# Substitutions in a nanobody against a Bacillales RNA 2',3'-cyclic phosphodiesterase

The surface that this nanobody covered on RNA 2',3'-cyclic phosphodiesterase from Bacillales was built from strands and their neighbouring loops. The strands presented aromatic and aliphatic side chains among charged ones, while the loops contributed several prolines and arginines.

Target sequence: MISPEKATETPSNAQTSSEMYRLFVGIQLPPDIQRELEKWKGSLQKVLPFQKWTHPQDVHVTLSFLGDASAETANALAIELRQLAAATLPLTLHAEGLGVFGPPAAPSILWAGVAGDLDALAALQREVAGACARHGFPAEARAYRPHLTLARRYRTAAGPFSRAALAVGAPSGGWPVWRVEDIVLYRSHLGRQPAYEPLGVFPFREK

Starting nanobody (VHH) sequence: QVQLVESGGGLVQPGRSLRLSCAASGYDVYQYSMAWYRQAPGKQRELVASIYWDGDIDYADSVKGRFTISRDNGKNTVYLQMNSLKPEDTAVYYCNVGEPFYWGQGTQVTVSS

Backbone model:
Amino acid sequence: MISPEKATETPSNAQTSSEMYRLFVGIQLPPDIQRELEKWKGSLQKVLPFQKWTHPQDVHVTLSFLGDASAETANALAIELRQLAAATLPLTLHAEGLGVFGPPAAPSILWAGVAGDLDALAALQREVAGACARHGFPAEARAYRPHLTLARRYRTAAGPFSRAALAVGAPSGGWPVWRVEDIVLYRSHLGRQPAYEPLGVFPFREK
Amino acid sequence: QVQLVESGGGLVQPGRSLRLSCAASGYDVYQYSMAWYRQAPGKQRELVASIYWDGDIDYADSVKGRFTISRDNGKNTVYLQMNSLKPEDTAVYYCNVGEPFYWGQGTQVTVSS
Repeated sequence: MISPEKATETPSNAQTSSEMYRLFVGIQLPPDIQRELEKWKGSLQKVLPFQKWTHPQDVHVTLSFLGDASAETANALAIELRQLAAATLPLTLHAEGLGVFGPPAAPSILWAGVAGDLDALAALQREVAGACARHGFPAEARAYRPHLTLARRYRTAAGPFSRAALAVGAPSGGWPVWRVEDIVLYRSHLGRQPAYEPLGVFPFREK
Repeated sequence: QVQLVESGGGLVQPGRSLRLSCAASGYDVYQYSMAWYRQAPGKQRELVASIYWDGDIDYADSVKGRFTISRDNGKNTVYLQMNSLKPEDTAVYYCNVGEPFYWGQGTQVTVSS
């Protein structure tokens, strides 16, 4: 809470020392890819009864999580991310395939796979994770598995989940392909759609 | 290697409260999505509450307003505060992480007069 006279109704100020931002670093999708994915999600929703579908502006490839961070930490990290991005060449990715995480009969996450320049993506991810670790957010020990989260919480009222439902196929125009030319530091906002605010967009090196 | 250890279950009277804990090791609860499930005898395991990596939370309709999921990143622990307990809340409660996929061993909650 901020000062006692403002404890109940005061608008938050990002500069207060007690406020924490829920942060992560990721790869955004260009608007045309967002539109292609939104059309495809319409087809998926007909056969995959998940409860909460990711807003098209929130679909991303995660590089690293920071969790809760102060504004000071976010600013310091942004400086390092800009330098890291300026040394990075663009890469090309595409969506490929569908999968789930969570209990087999009631998955918690529906995702699209990611393919393309995967060695370059993994190298980028290691650099970003290193930057986050230097700012107090240790790198995860498990192997990086890039994906695009499409939906959360399978609705079991439609019966138990079957993996056969994932055979809906590619979008009618093919798997979306895009060029990655930046990384983004995101702030997550509870109860808002879109939930993820880009705090900084860090362009890659042109070549 | 991920390990999930639940605690805090027990026998309580209707209307009372319990707090379940799920201590994680080999897994940073802070960076992942965690959930509580429960299974009553003869029934399928059902979702009770989820807390996602970005802080978003889901509750089953039957527990909304009575149960609260939270996490303490410093203790690497996820909690389920269960208030206004009812006999139909009787079940084994399991902590879950969805990727990599693991269940805890479960803790029994019994609500009975």

Residues are numbered sequentially along each chain, without an antibody numbering scheme. All structures and binding outcomes described here were computed, and none was measured.

In the starting model, the nanobody's first binding loop, CDR1, lay against target Leu66 to Asp68 and Pro138 to Arg142. CDR2 met target Lys52, Arg152 and an aromatic patch, and CDR3 ran along target Phe101 to Pro104. Each trial made one substitution in the reference, meaning the best design so far, and was judged against it.

## Trial 1: Glu99→Ile

Glu99→Ile in CDR3 sharply decreased predicted affinity. The glutamate had rested against target Phe101 and hydrogen-bonded through its backbone to target Arg142. The isoleucine variant could not be placed reliably, leaving no new contacts to interpret, and the starting design remained the reference.

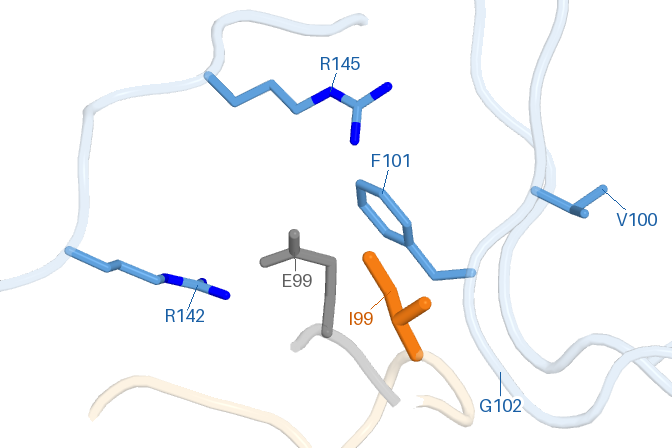
Glu99→Ile is overlaid on the reference pose, with the old side chain gray, the new one orange, and target residues including Phe101, Arg142 and Arg145 blue. In every panel, a dashed line is a polar contact in that particular model; the text counts only contacts that most of the models share.

## Trial 2: Gln31→Asn

With Gln31→Asn in CDR1, computed binding stayed about level, and glutamine was retained. The shorter amide lost a hydrogen bond to the backbone of target Pro138 and only grazed target Phe65, suggesting that this bond contributed little.

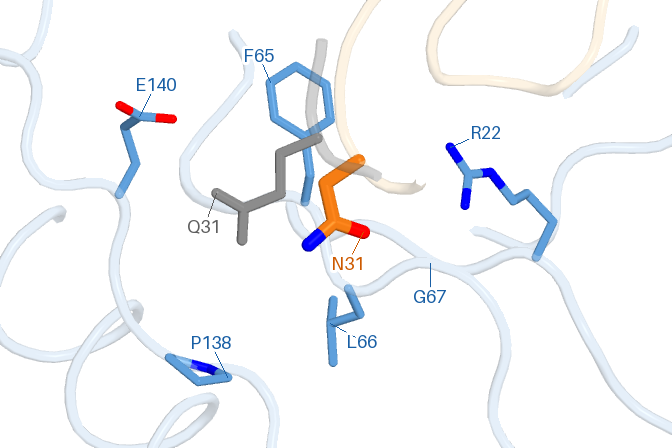
Gln31→Asn is shown with target residues including Phe65, Pro138 and Glu140.

## Trial 3: Asp28→Leu

Asp28→Leu in CDR1 improved the modelled interface and entered the reference. Aspartate had made no lasting contact, whereas leucine settled against target Pro138, whose nonpolar ring probably suited a hydrocarbon neighbour. Binder Gln31 also gained contact with target Glu140 and a backbone hydrogen bond to target Arg142, although binder Tyr32 lost its hydrogen bond to that arginine.

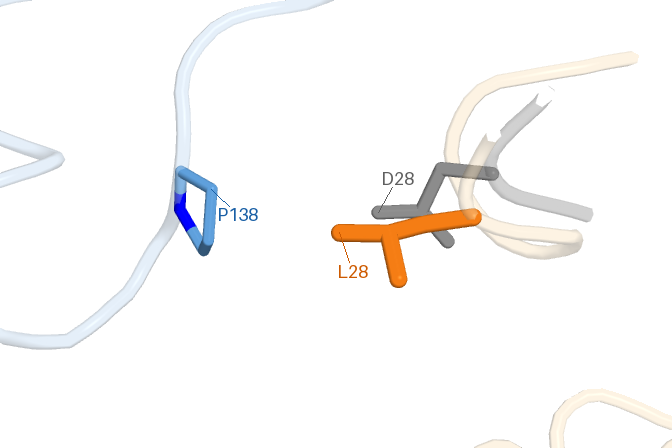
Asp28→Leu is shown beside target Pro138.

## Trial 4: Glu99→Ile

Repeated in the Leu28 background, Glu99→Ile came out far behind in the prediction and was discarded. In this reference, the glutamate supplemented its earlier contacts with a salt bridge to target Arg145, a pairing that isoleucine cannot make. Again, no dependable binding arrangement emerged.

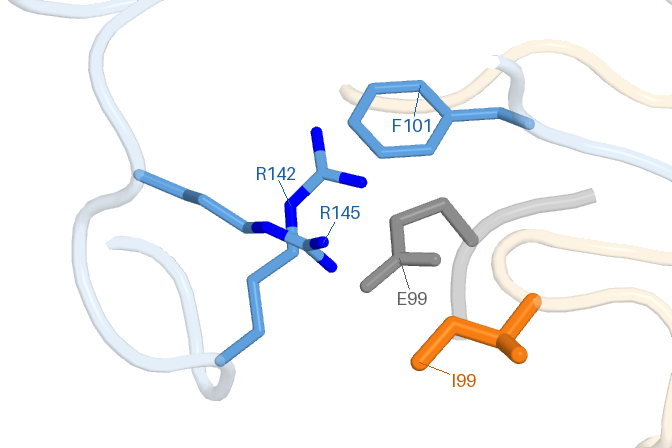
Glu99→Ile is overlaid on the reference pose near target Phe101, Arg142 and Arg145.

## Trial 5: Gly55→Lys

The modelled interaction got much weaker with Gly55→Lys in CDR2. Glycine had just brushed target Arg22 and Leu190. The variant sat differently on the target, and its lysine found no stable partner. The loop may have needed glycine's small size or backbone freedom, and glycine was kept.

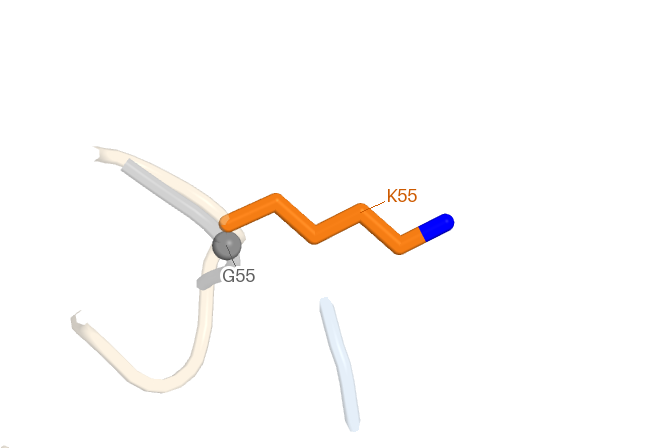
Gly55→Lys is shown with the binders superimposed and no target residue near enough to draw.

## Trial 6: Tyr30→Glu

Tyr30→Glu in CDR1 sent computed binding steeply down and was rejected. Tyrosine had lain against target Leu66 and Gly67, while the variant's position on the target was uncertain. A carboxylate was presumably a poor replacement for a broad ring over this uncharged patch.

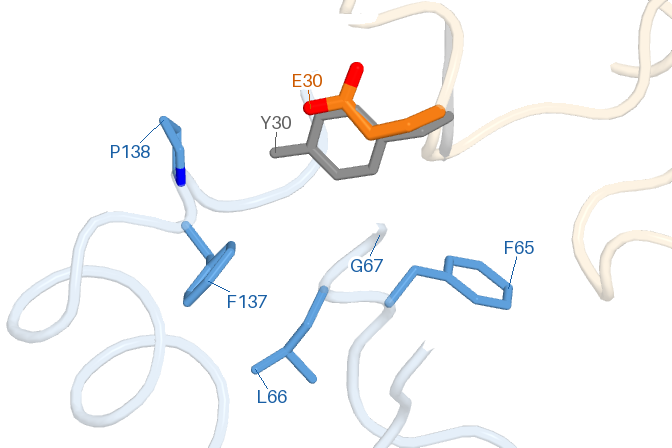
Tyr30→Glu is overlaid on the reference pose near target Phe65, Leu66 and Gly67.

## Trial 7: Ser33→Lys

After Ser33→Lys in CDR1, the modelled interface deteriorated greatly, so serine stayed. Serine had lacked a steady partner, and lysine both touched and hydrogen-bonded to target Ser108. However, binder Gln31 lost its hydrogen bonds to target Pro138 and Arg142, and binder Trp53 left target Phe24. Accommodating the long side chain apparently cost more than its new contact returned.

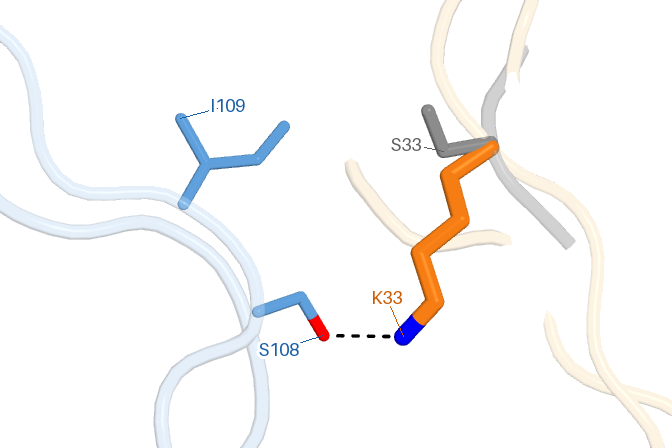
Ser33→Lys is shown with target Ser108 and Ile109.

## Trial 8: Tyr32→Leu

Predicted affinity increased with Tyr32→Leu in CDR1, which joined Leu28 in the reference. Leucine leaned on target Arg142 as tyrosine had, and binder Tyr27 now reached target Ala141 and Arg142. The smaller side chain may have let the surrounding loop fit more closely.

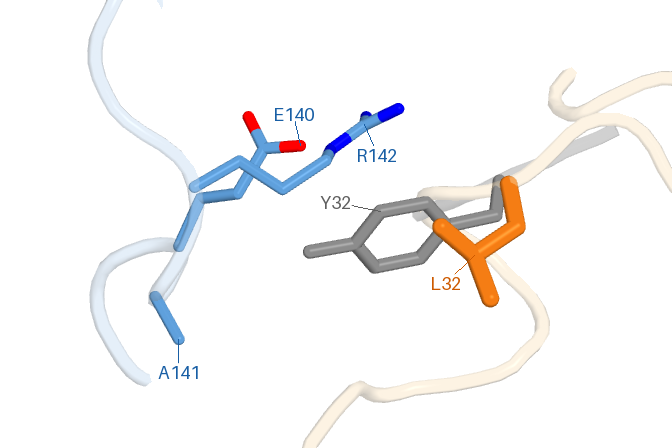
Tyr32→Leu appears beside target Glu140, Ala141 and Arg142.

## Trial 9: Tyr27→Leu

Tyr27→Leu in CDR1 left predicted affinity essentially unchanged and was not adopted. The ring's contacts with target Ala141 and Arg142 gave way to a glancing touch on target Glu140. Among other shifts, binder Leu28 traded target Pro138 for Glu140, and binder Tyr30 traded target Leu66 for a hydrogen bond to Asp68. Gains and losses seemingly cancelled.

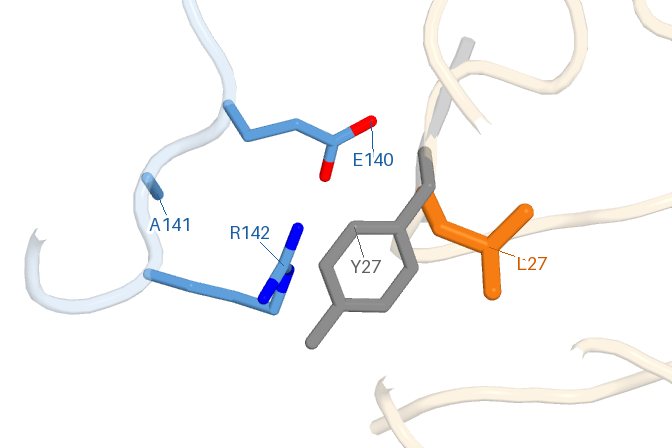
Tyr27→Leu is shown with target Glu140, Ala141 and Arg142.

## Trial 10: Asp56→Trp

Asp56→Trp in CDR2 made the modelled interaction far weaker, and the reference stood. Aspartate had formed salt bridges with target Lys52 and Arg152, but tryptophan yielded no trustworthy placement. Either lost charge or added bulk could have been responsible.

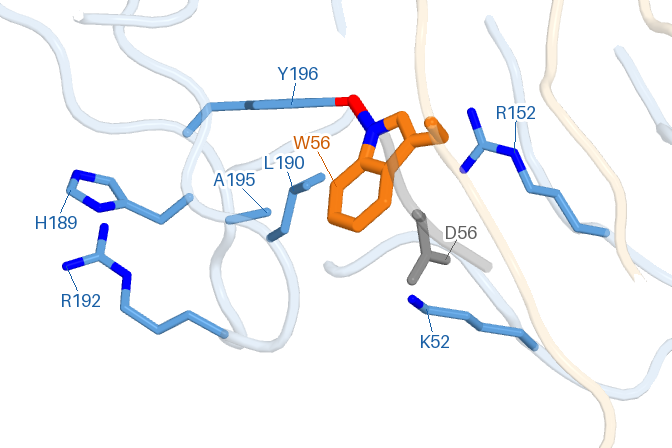
Asp56→Trp appears with target residues including Lys52, Arg152 and Tyr196.

## Trial 11: Gly55→Phe

Gly55→Phe came out behind in the prediction and was set aside. The ring pressed against target Arg22 and Leu190, which glycine had only skimmed, and binder Leu32 gained nonpolar contacts. Yet binder Tyr27 lost target Ala141, and binder Leu28 and Gln31 lost their respective packing and hydrogen bond with target Pro138. As with lysine, a large side chain here seemed to disturb the wider fit.

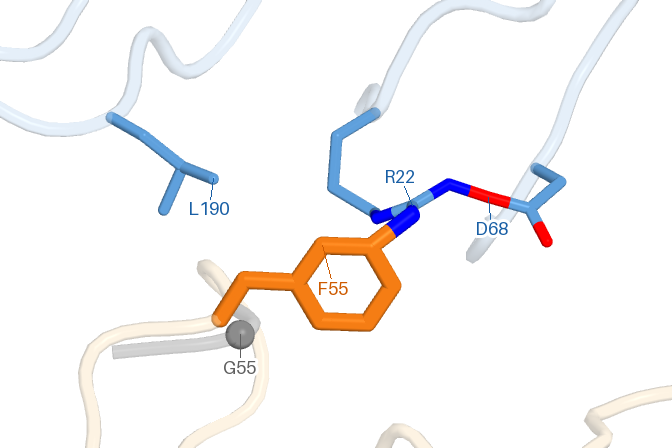
Gly55→Phe is shown with target Arg22, Asp68 and Leu190.

## Trial 12: Glu99→Met

Computed binding went down sharply with Glu99→Met, so glutamate remained. Its contacts with target Phe101, Arg142 and Arg145 gave way to a complex that could not be modelled with confidence. Because flexible, unbranched methionine fared like isoleucine, the missing negative charge was a likelier cause than shape.

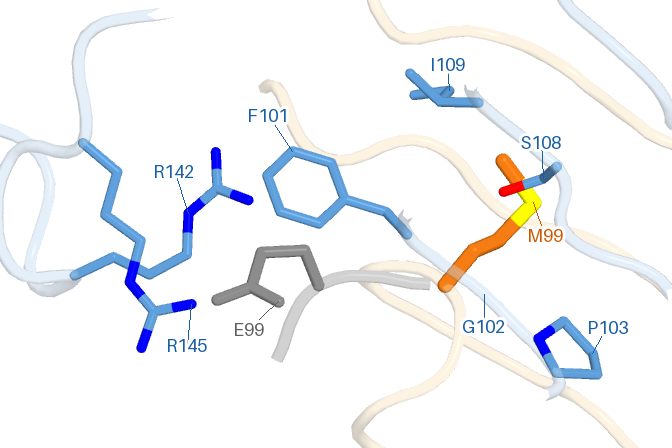
Glu99→Met is overlaid on the reference pose among target residues including Phe101, Arg142 and Arg145.

## Trial 13: Gly98→Lys

Gly98→Lys in CDR3 greatly decreased predicted affinity and was dropped. Glycine had shared a backbone-to-backbone hydrogen bond with target Gly102, whereas the variant found no convincing orientation. Added positive charge may have been unwelcome at this arginine-rich site.

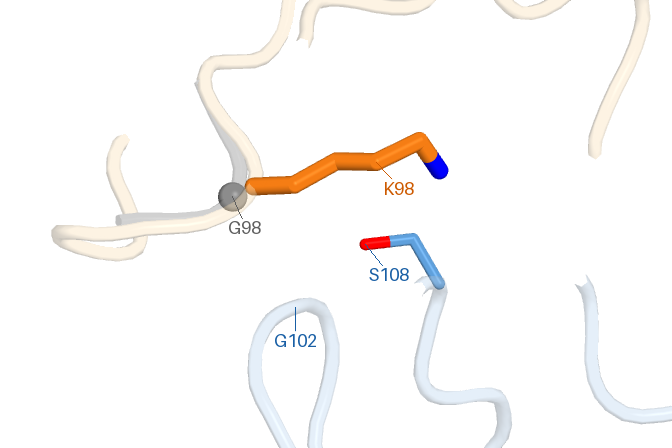
Gly98→Lys is overlaid on the reference pose beside target Gly102 and Ser108.

## Trial 14: Gly98→Leu

Gly98→Leu finished about even in the prediction and was not carried forward. Leucine preserved the backbone bond to target Gly102 and added contact with target Ser108, while binder Asp54 lost its backbone hydrogen bond to target Arg22. There was evidently room for a side chain, which pointed to charge as lysine's difficulty.

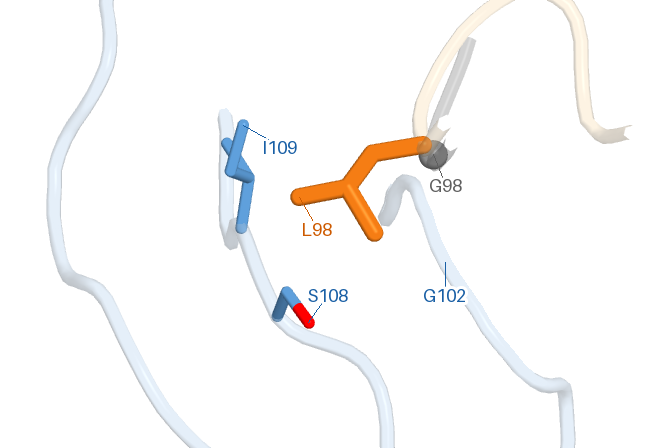
Gly98→Leu appears with target Gly102, Ser108 and Ile109.

## Trial 15: Asp56→Leu

The modelled interface deteriorated severely with Asp56→Leu, and aspartate was retained. Leucine still touched target Arg152, but the salt bridges to it and to target Lys52 were gone, as was binder Asp54's backbone bond to target Arg22. Together with the tryptophan result, this implied that nonpolar contact could not replace charge pairing.

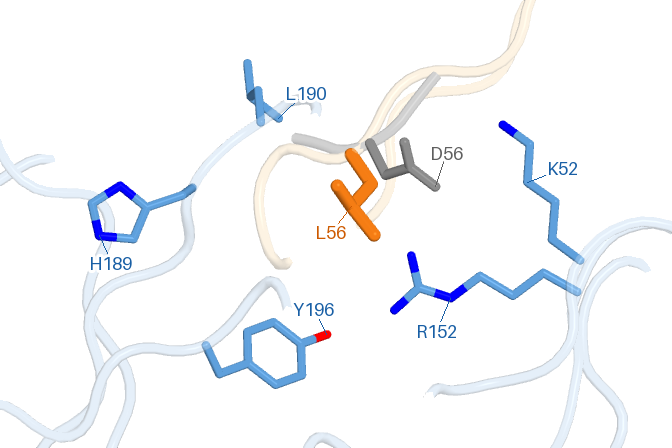
Asp56→Leu is shown with target residues including Lys52, Arg152 and Leu190.

## Trial 16: Phe101→Tyr

Phe101→Tyr in the binder's CDR3 made the modelled interaction stronger, and the variant became the reference. Both rings lay along target Gly102, Pro103 and Pro104, and binder Tyr52 lost contact with target Ile109. These contacts did not explain the gain.

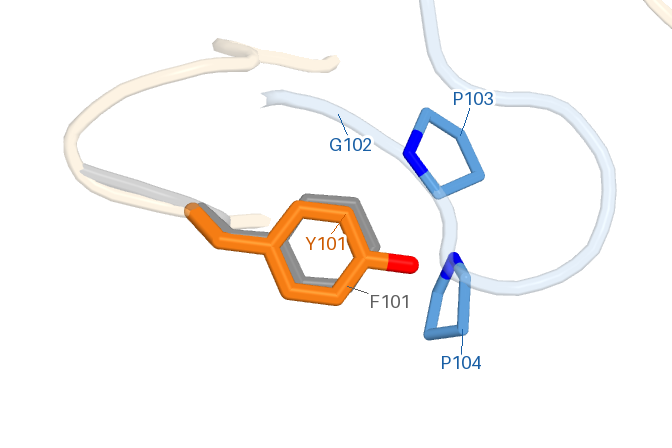
Binder Phe101→Tyr is shown beside target Gly102, Pro103 and Pro104.

## Trial 17: Pro100→Leu

Pro100→Leu in CDR3 fell far behind in the prediction and was not kept. Either residue rested on target Arg142, and binder Tyr101 gained a hydrogen bond to the backbone of target Gly102. However, binder Tyr27 and Gln31 lost their hold on target Arg142, and binder Asp54 lost its bond to target Arg22. Proline's rigidity may have helped seat the whole nanobody.

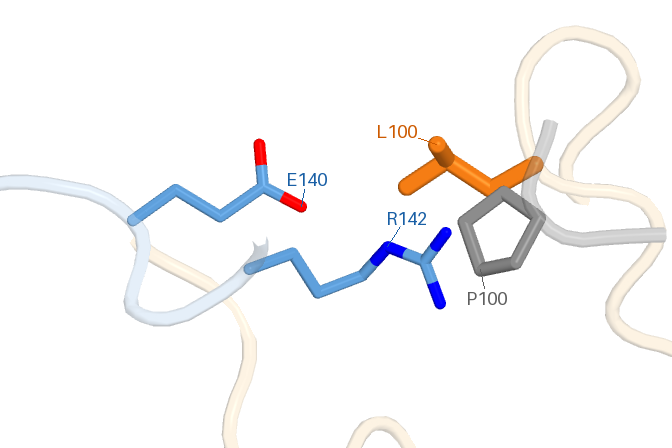
Pro100→Leu appears with target Glu140 and Arg142.

## The design with Asp28→Leu, Tyr32→Leu and Phe101→Tyr

The best design combined these three substitutions. It came out far ahead of the starting nanobody in the prediction, with a confidently modelled interface.

Final sequence: QVQLVESGGGLVQPGRSLRLSCAASGYLVYQLSMAWYRQAPGKQRELVASIYWDGDIDYADSVKGRFTISRDNGKNTVYLQMNSLKPEDTAVYYCNVGEPYYWGQGTQVTVSS

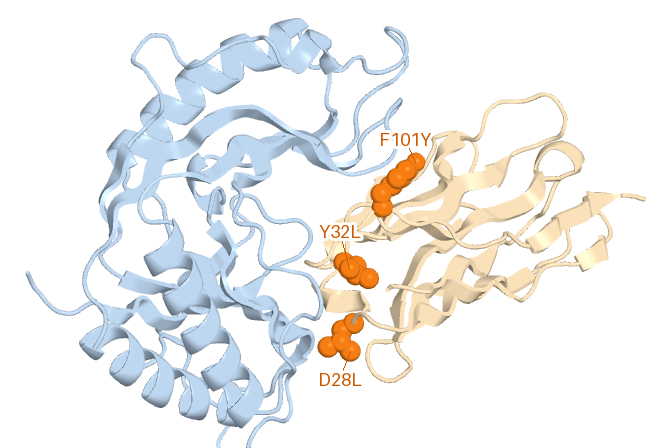
The final complex is shown with the target pale blue, the binder pale orange, and binder Leu28, Leu32 and Tyr101 as orange spheres.

## What the predictions favored

The predictions favored acidic side chains facing the target's basic ones: binder Asp56 at target Lys52 and Arg152, and binder Glu99 at target Arg145. They also favored leucine at binder positions 28 and 32, against target Pro138 and Arg142 respectively, and tyrosine at binder positions 30 and 101, over target Leu66 and the Pro103 loop. Binder Trp53 occupied the aromatic patch and binder Asp54 paired with target Arg152, although neither was varied.

Binder positions 27 and 98 tolerated leucine, and position 31 tolerated asparagine, without predicted benefit. The changes to avoid in the binder were nonpolar replacements for Asp56 or Glu99, glutamate at position 30, lysine at 33 or 98, and large side chains in place of Gly55 or Pro100. At positions 33, 55 and 100, new contacts did not appear to repay the loss of existing ones elsewhere in the modelled interface.